A minibinder for elongation factor 1-beta

A phenylalanine in a loop was the landmark of this site on the target, elongation factor 1-beta from a Micrarchaeota archaeon. The binder was a helical miniprotein of 91 residues. Every structure and effect described here was computed by a predictive model, not measured.

Target sequence: MAEEYNVMANLKIYVEDPSAMDNVKTEIEKLVKVQNFSEIDVGFGIKALRATVLMMDSEGGMDELEMKIRELSKVSQVEVEEVSRV

Starting binder: MSERRRRRRERRRRELERYMREVERILGDKELLREFAELFTESEQVVFLKFFLKQYRKAPSPEEKERIKEEFKEQLRKQIEERRKARRRAR

Structure prediction before any mutation:
């Protein structure tokens, strides 16, 4: 069955320290299809992980994803920056 | 919508208020932090305040604590100005 998606979202994920970055990426990939990861400078010498994710729009889907990511070890905060329908 | 999500949001807000009070006490600048709170998201507020407090508390000397404090204030002022400019251009 073909995997479909109708929502693309940019997430900004604040990771408590750089040593946890690779593990956080791996855990996110278990939760949702990831098109791209990148690190961004959020100011004050702090870097965050930006993830472009692809998912099907369902009631509470983005909220549930955000909550699951926030519950990951060493993740302090998650922001949804942009959500687009495709 | 679940009550679990509402309770989590309330806990996070109380946490932010605690960080804000402590950082206000250290910086001694209410106006700067008011502008910070107006222009930064709650997530940004928690992350930046927590990061500052970690560095401040770990600093080995009063001189290093003062440097960390002044650097944080200077970076806040710079970002506040940048965000105000961006809001004006978006109008």

At the start, binder helices 3 and 4 gathered around that phenylalanine, target F44. Helix 3 also lay across the target's strand residues Y14, V42, I46, Q77 and E79, while helix 1 reached a charged helical patch bearing target D63, R70 and E71. Each variant was built on, and compared with, the best design so far, the parent sequence.

The first swap, E44R, reversed a charge on binder helix 3 that sat close to the similarly acidic target E79. It was predicted to hurt binding. The binder could no longer be placed reliably, so no contacts explained why a seemingly complementary charge did poorly.

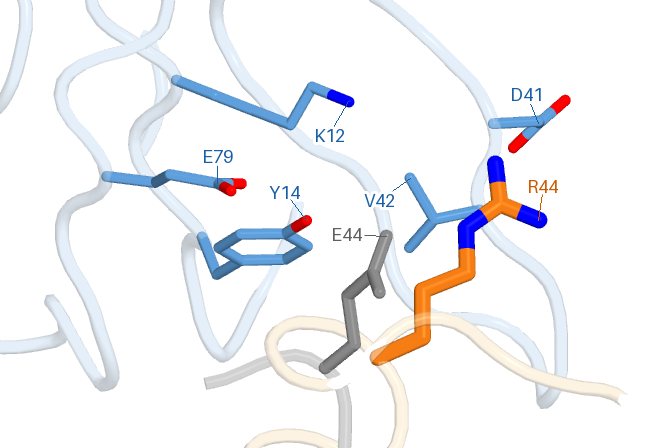
E44R near target K12, Y14 and E79, with the old side chain gray, the new one orange and target residues blue. Here and below, any dashes link polar atoms that lie close in one sampled model; some don't hold up in repeat predictions, and the text doesn't count them.

Binder F48 lay against target V42, F44 and I46. Variant F48L behaved in the prediction much like the parent sequence and was not kept. Leucine retained only F44, suggesting that the ring's wider reach was dispensable.

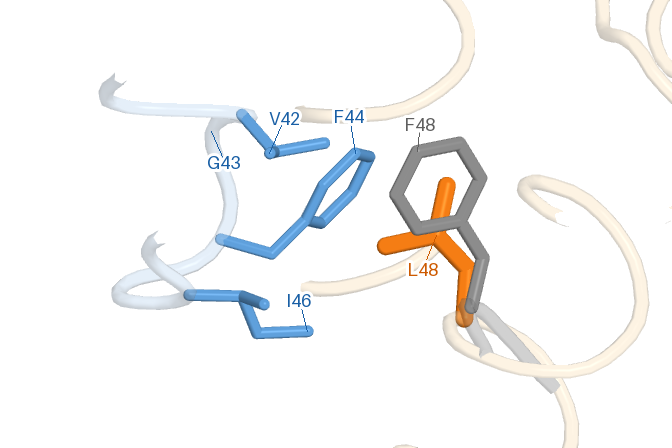
F48L beside target V42, F44 and I46.

On helix 1, R12L removed a positive charge near target R70. It left the modelled hold about as it was. Leucine only grazed target Q77, binder E44 settled against target Y14, and binder V46 left Q77. Any repulsion from the arginine apparently cost little, and it stayed.

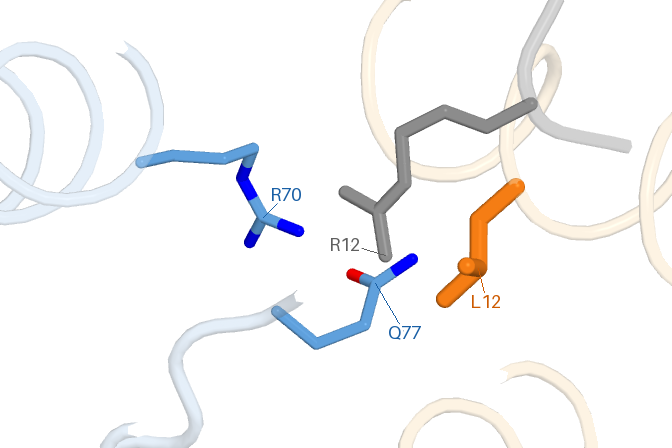
R12L near target R70 and Q77.

Next came F51I, which put a branched aliphatic side chain where a helix 3 ring had rested on target I46. Predicted binding suffered. With no dependable model of the complex, the cause remained unclear, though hydrophobicity alone was evidently not enough here.

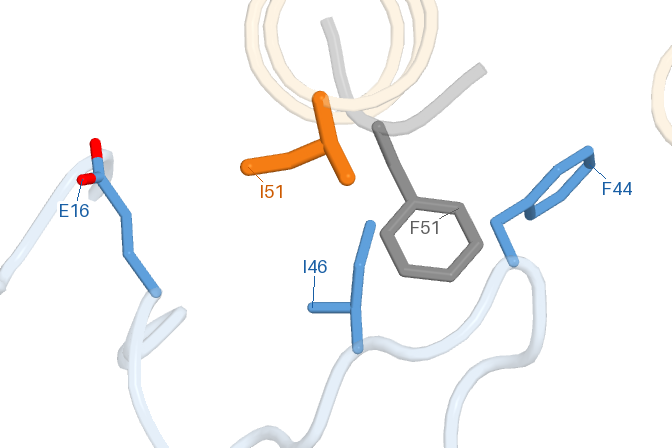
F51I beside target F44 and I46.

A triple variant combined R12P, near target R70, with E44L, near target E79, and F51L, against target I46. It came out as a weaker predicted binder, with no settled placement. Proline may have disrupted helix 1, but its effect could not be separated from the other swaps.

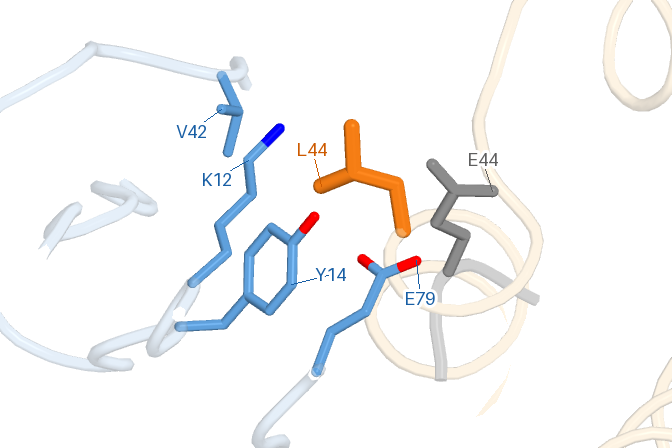
E44L among target K12, Y14, V42 and E79.

R5K, S43Q and Q75N respectively altered a salt bridge to target D63, a small residue against target Q77 and E79, and a contact with target F44. Together they loosened the computed hold. The binding geometry was too uncertain to show why, even though each swap preserved charge or polarity.

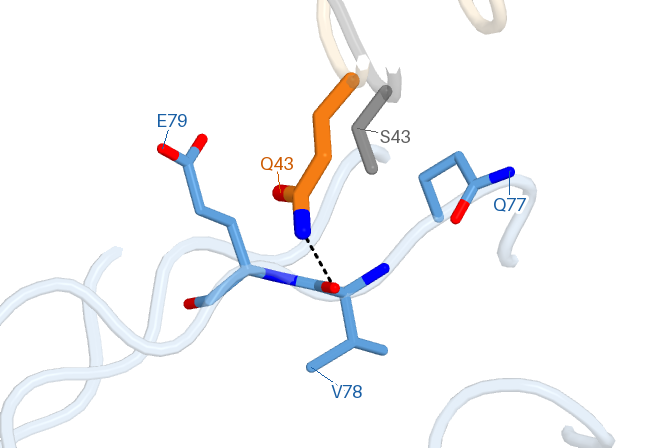
S43Q over target Q77, V78 and E79.

On helix 4, Q79H replaced a glutamine touching target F44. It made no real difference to predicted binding and was dropped. Histidine touched F44 as well, so that contact did not seem to need an amide.

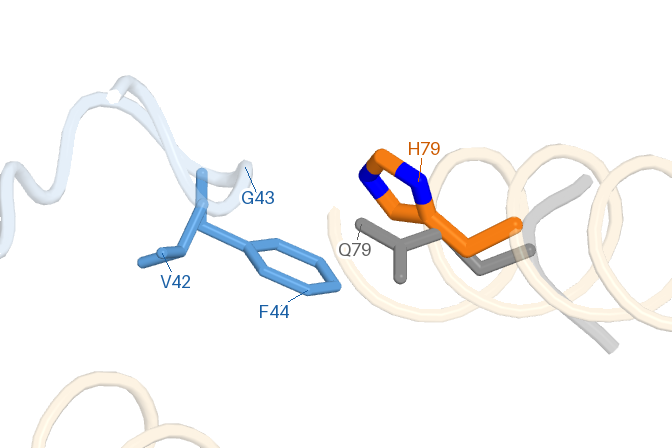
Q79H beside target V42, G43 and F44.

S43A, facing target Q77 and E79, came with E44Q, near target E79, and Q75I, on target F44. This variant was modelled as about equivalent to the parent sequence, which was still the starting design. Alanine and isoleucine kept the old contacts, and binder Q44 hydrogen-bonded to target Y14. Target F44 exchanged binder F48, L76 and Q79 for F51, F52 and E71, a rearrangement with no apparent net gain.

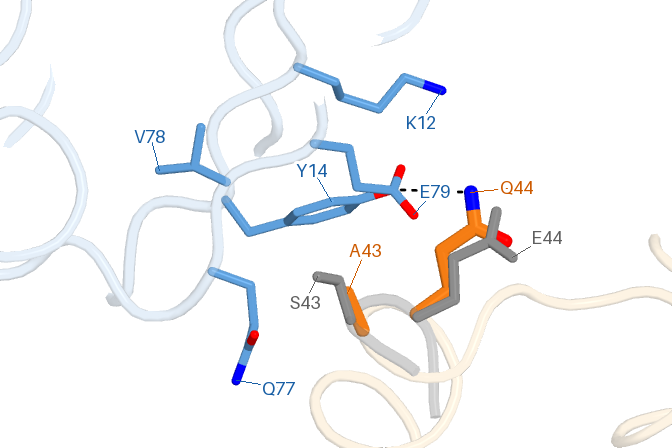
E44Q and S43A facing target Y14, Q77 and E79.

E15L changed a helix 1 residue with no consistent target contact, while F51Q and Q75E changed residues resting on target I46 and F44, respectively. The predicted hold tightened, and all three swaps were carried forward. Binder Q51 and E75 kept those partners and L15 still had none, so the contacts did not explain the gain or single out a swap.

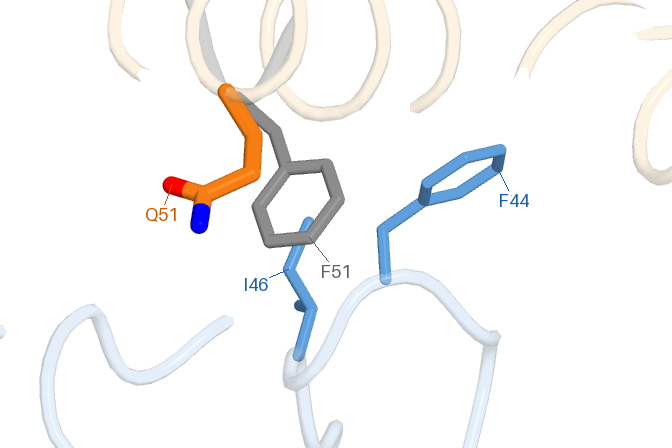
F51Q beside target F44 and I46.

Then came R8F. Binder R8, originally paired with target E71, now lay against target R70, like charge beside like. The swap helped predicted binding and joined the parent sequence. Phenylalanine also lay against R70, probably preserving the packing while removing the repulsion; an aromatic face is generally a good neighbour for a guanidinium group.

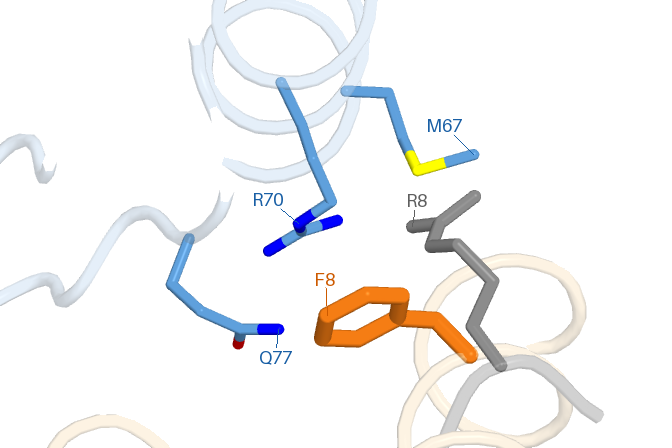
R8F near target M67, R70 and Q77.

F48V shortened the helix 3 residue spanning target V42, F44 and I46. The variant behaved as an improved binder in the prediction and was kept. Valine touched only F44, but binder F36 and F40 now reached that ring, and binder Q51 hydrogen-bonded to the F44 backbone. The smaller side chain may have let the target loop seat more snugly, outweighing a lost salt bridge from binder R4 to target E71 and a lost hydrogen bond from binder Q79 to the target V42 backbone.

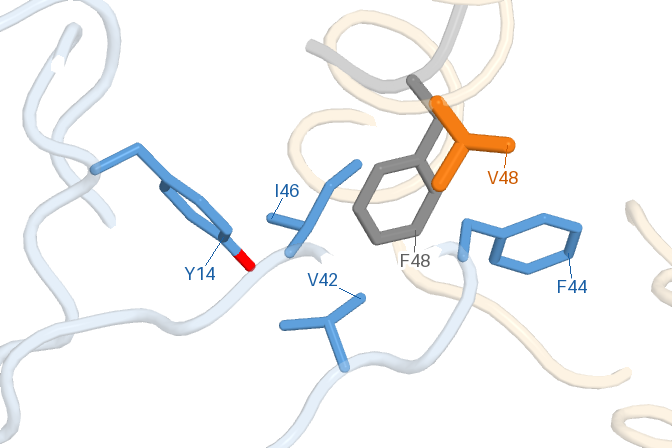
F48V among target V42, F44 and I46.

R5G, F8L and E44S were tried together. Binder R5 had paired with target D63, F8 had covered target R70, and E44 by now formed a salt bridge with target K12 while touching Y14 and V42. The modelled hold was essentially unchanged, and the parent sequence stood. Glycine scarcely reached D63, leucine moved to target E66 and M67, and serine hydrogen-bonded to Y14. New salt bridges from binder R9 to target D63 and E66 may have offset the losses.

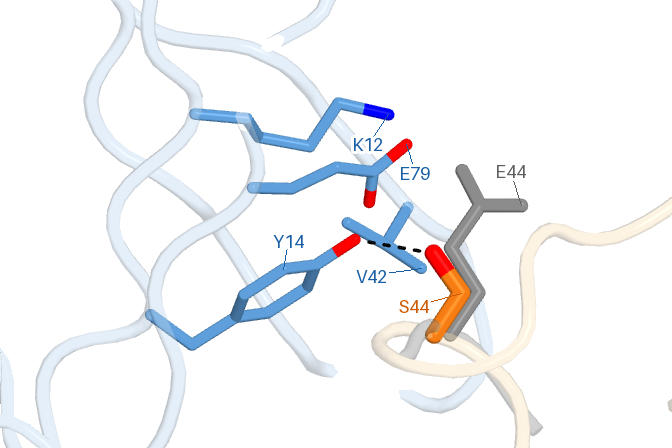
E44S near target K12, Y14 and V42.

In the loop before helix 3, T41W replaced a threonine that touched and hydrogen-bonded to target E79. It was predicted to harm binding. Tryptophan lay across target E79 and E81 without that bond, and binder R12 gained a salt bridge to E79. A small hydroxyl-bearing residue probably suited this acidic spot better than a bulky ring.

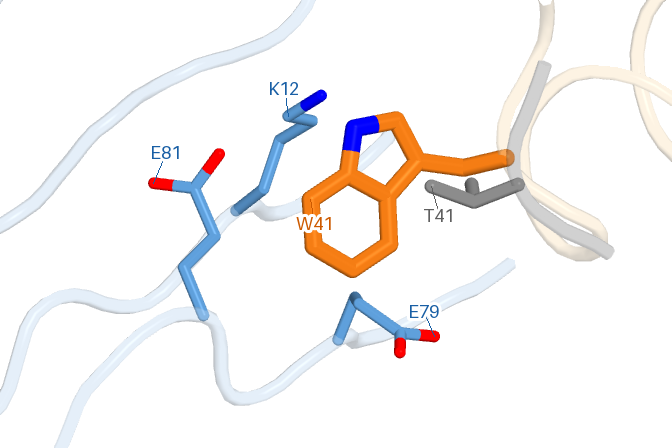
T41W beside target K12, E79 and E81.

Back on helix 1, S2N and R5S changed residues bonded to target D63, and R12G removed a side chain that brushed target Q77 and V78. The variant was computed to bind about as well as the parent sequence and was set aside. Binder N2 hardly met D63, S5 touched target M67, and G12 had no lasting partner. The bonds to D63 again looked replaceable.

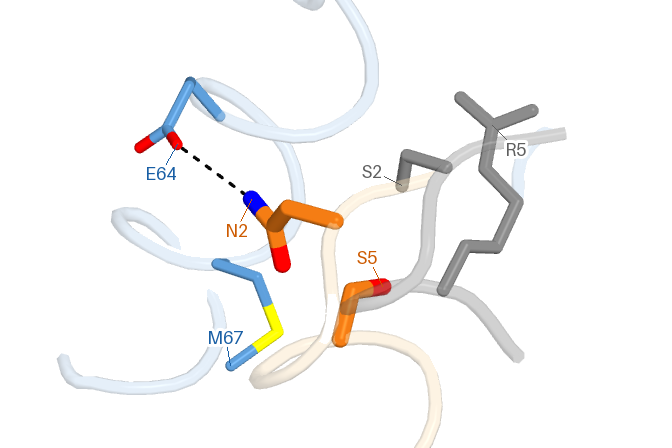
R5S and S2N near target E64 and M67, with the old binder laid onto the new pose.

F8E put an acid where a ring had met target R70, while V48Y and F72E changed residues lying against target F44. They left the predicted hold far looser. Although binder E8 formed a salt bridge with R70 and Y48 still touched F44, E72 almost lost the ring and binder E75 lost a hydrogen bond to the F44 backbone. Added charge and bulk around that ring were plausible culprits, but neither was tested alone.

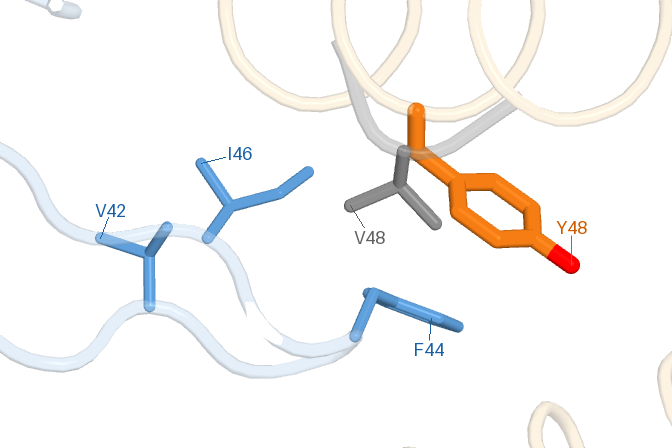
V48Y beside target V42, F44 and I46.

Q51H replaced the glutamine that touched target I46 and bonded to the target F44 backbone. Predicted binding hardly changed, and glutamine stayed. Histidine kept I46 but not the hydrogen bond, and binder F36 left the target ring, so neither interaction appeared essential.

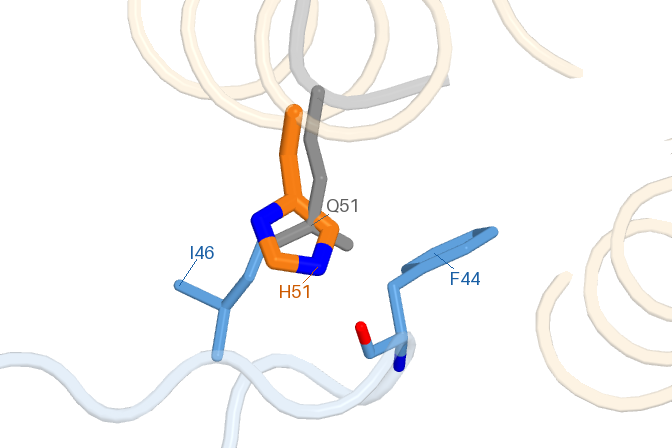
Q51H next to target F44 and I46.

F40S, S43A and Q79S all reduced side chains: binder F40 had touched target F44, S43 target E79, and Q79 target G43 and F44. The variant emerged as a stronger predicted binder and became the parent sequence. S40 withdrew from the target, A43 met both Q77 and E79, and S79 retained F44. Binder R12 gained a hydrogen bond to target Q77, while binder E44 lost its salt bridge to target K12. Less bulk may have eased the fit, but no swap was isolated, and S43A had also appeared in a neutral variant.

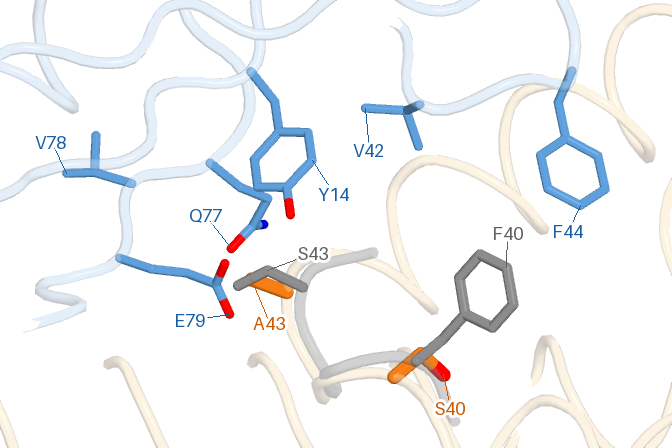
S43A and F40S with target F44, Q77 and E79.

V47N put an amide in place of a helix 3 valine nestled among target Y14, I46 and Q77. The modelled hold became much looser. Asparagine kept Y14 and hydrogen-bonded to target S76, but lost I46 and Q77. The new bond probably could not repay the lost packing and the cost of burying a polar group.

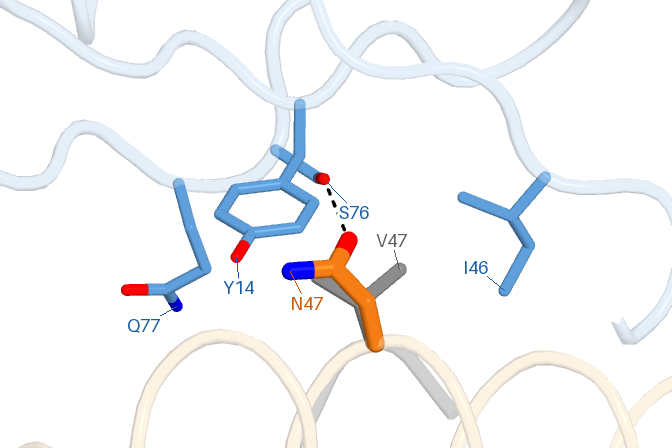
V47N among target Y14, I46, S76 and Q77.

The best design overall therefore carried R8F, E15L, F40S, S43A, F48V, F51Q, Q75E and Q79S. It was predicted to bind far better than the start, with a confidently modelled interface.

Final binder: MSERRRRFRERRRRLLERYMREVERILGDKELLREFAELSTEAEQVVVLKQFLKQYRKAPSPEEKERIKEEFKEELRKSIEERRKARRRAR

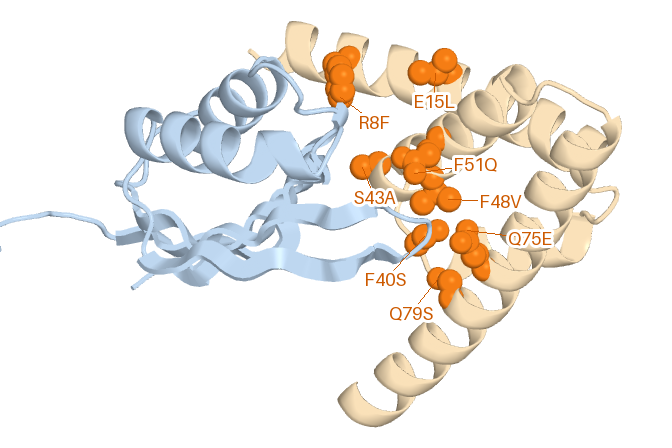
The final complex, with the target pale blue, the binder pale orange and side chains that differ from the start as orange spheres.

The predictions favored a binder that enclosed target F44 in a largely nonpolar pocket, here binder F36, V48, F72 and L76, with Q51, E75 and S79 alongside. Valine was preferred to phenylalanine at binder position 48, and glutamine or histidine served at 51. Against the target strands, they favored a compact hydrophobic residue at binder position 47 for target Y14 and I46, a small hydrogen-bonding one at 41 for target E79, and probably a small one at 43. On helix 1, an aromatic ring at position 8 suited target R70 better than arginine, while the polar bonds to target D63 seemed negotiable. The swaps to avoid were asparagine at binder position 47, tryptophan at 41, arginine at 44 and isoleucine at 51, and, less certainly, an acid at 72 combined with a large ring at 48.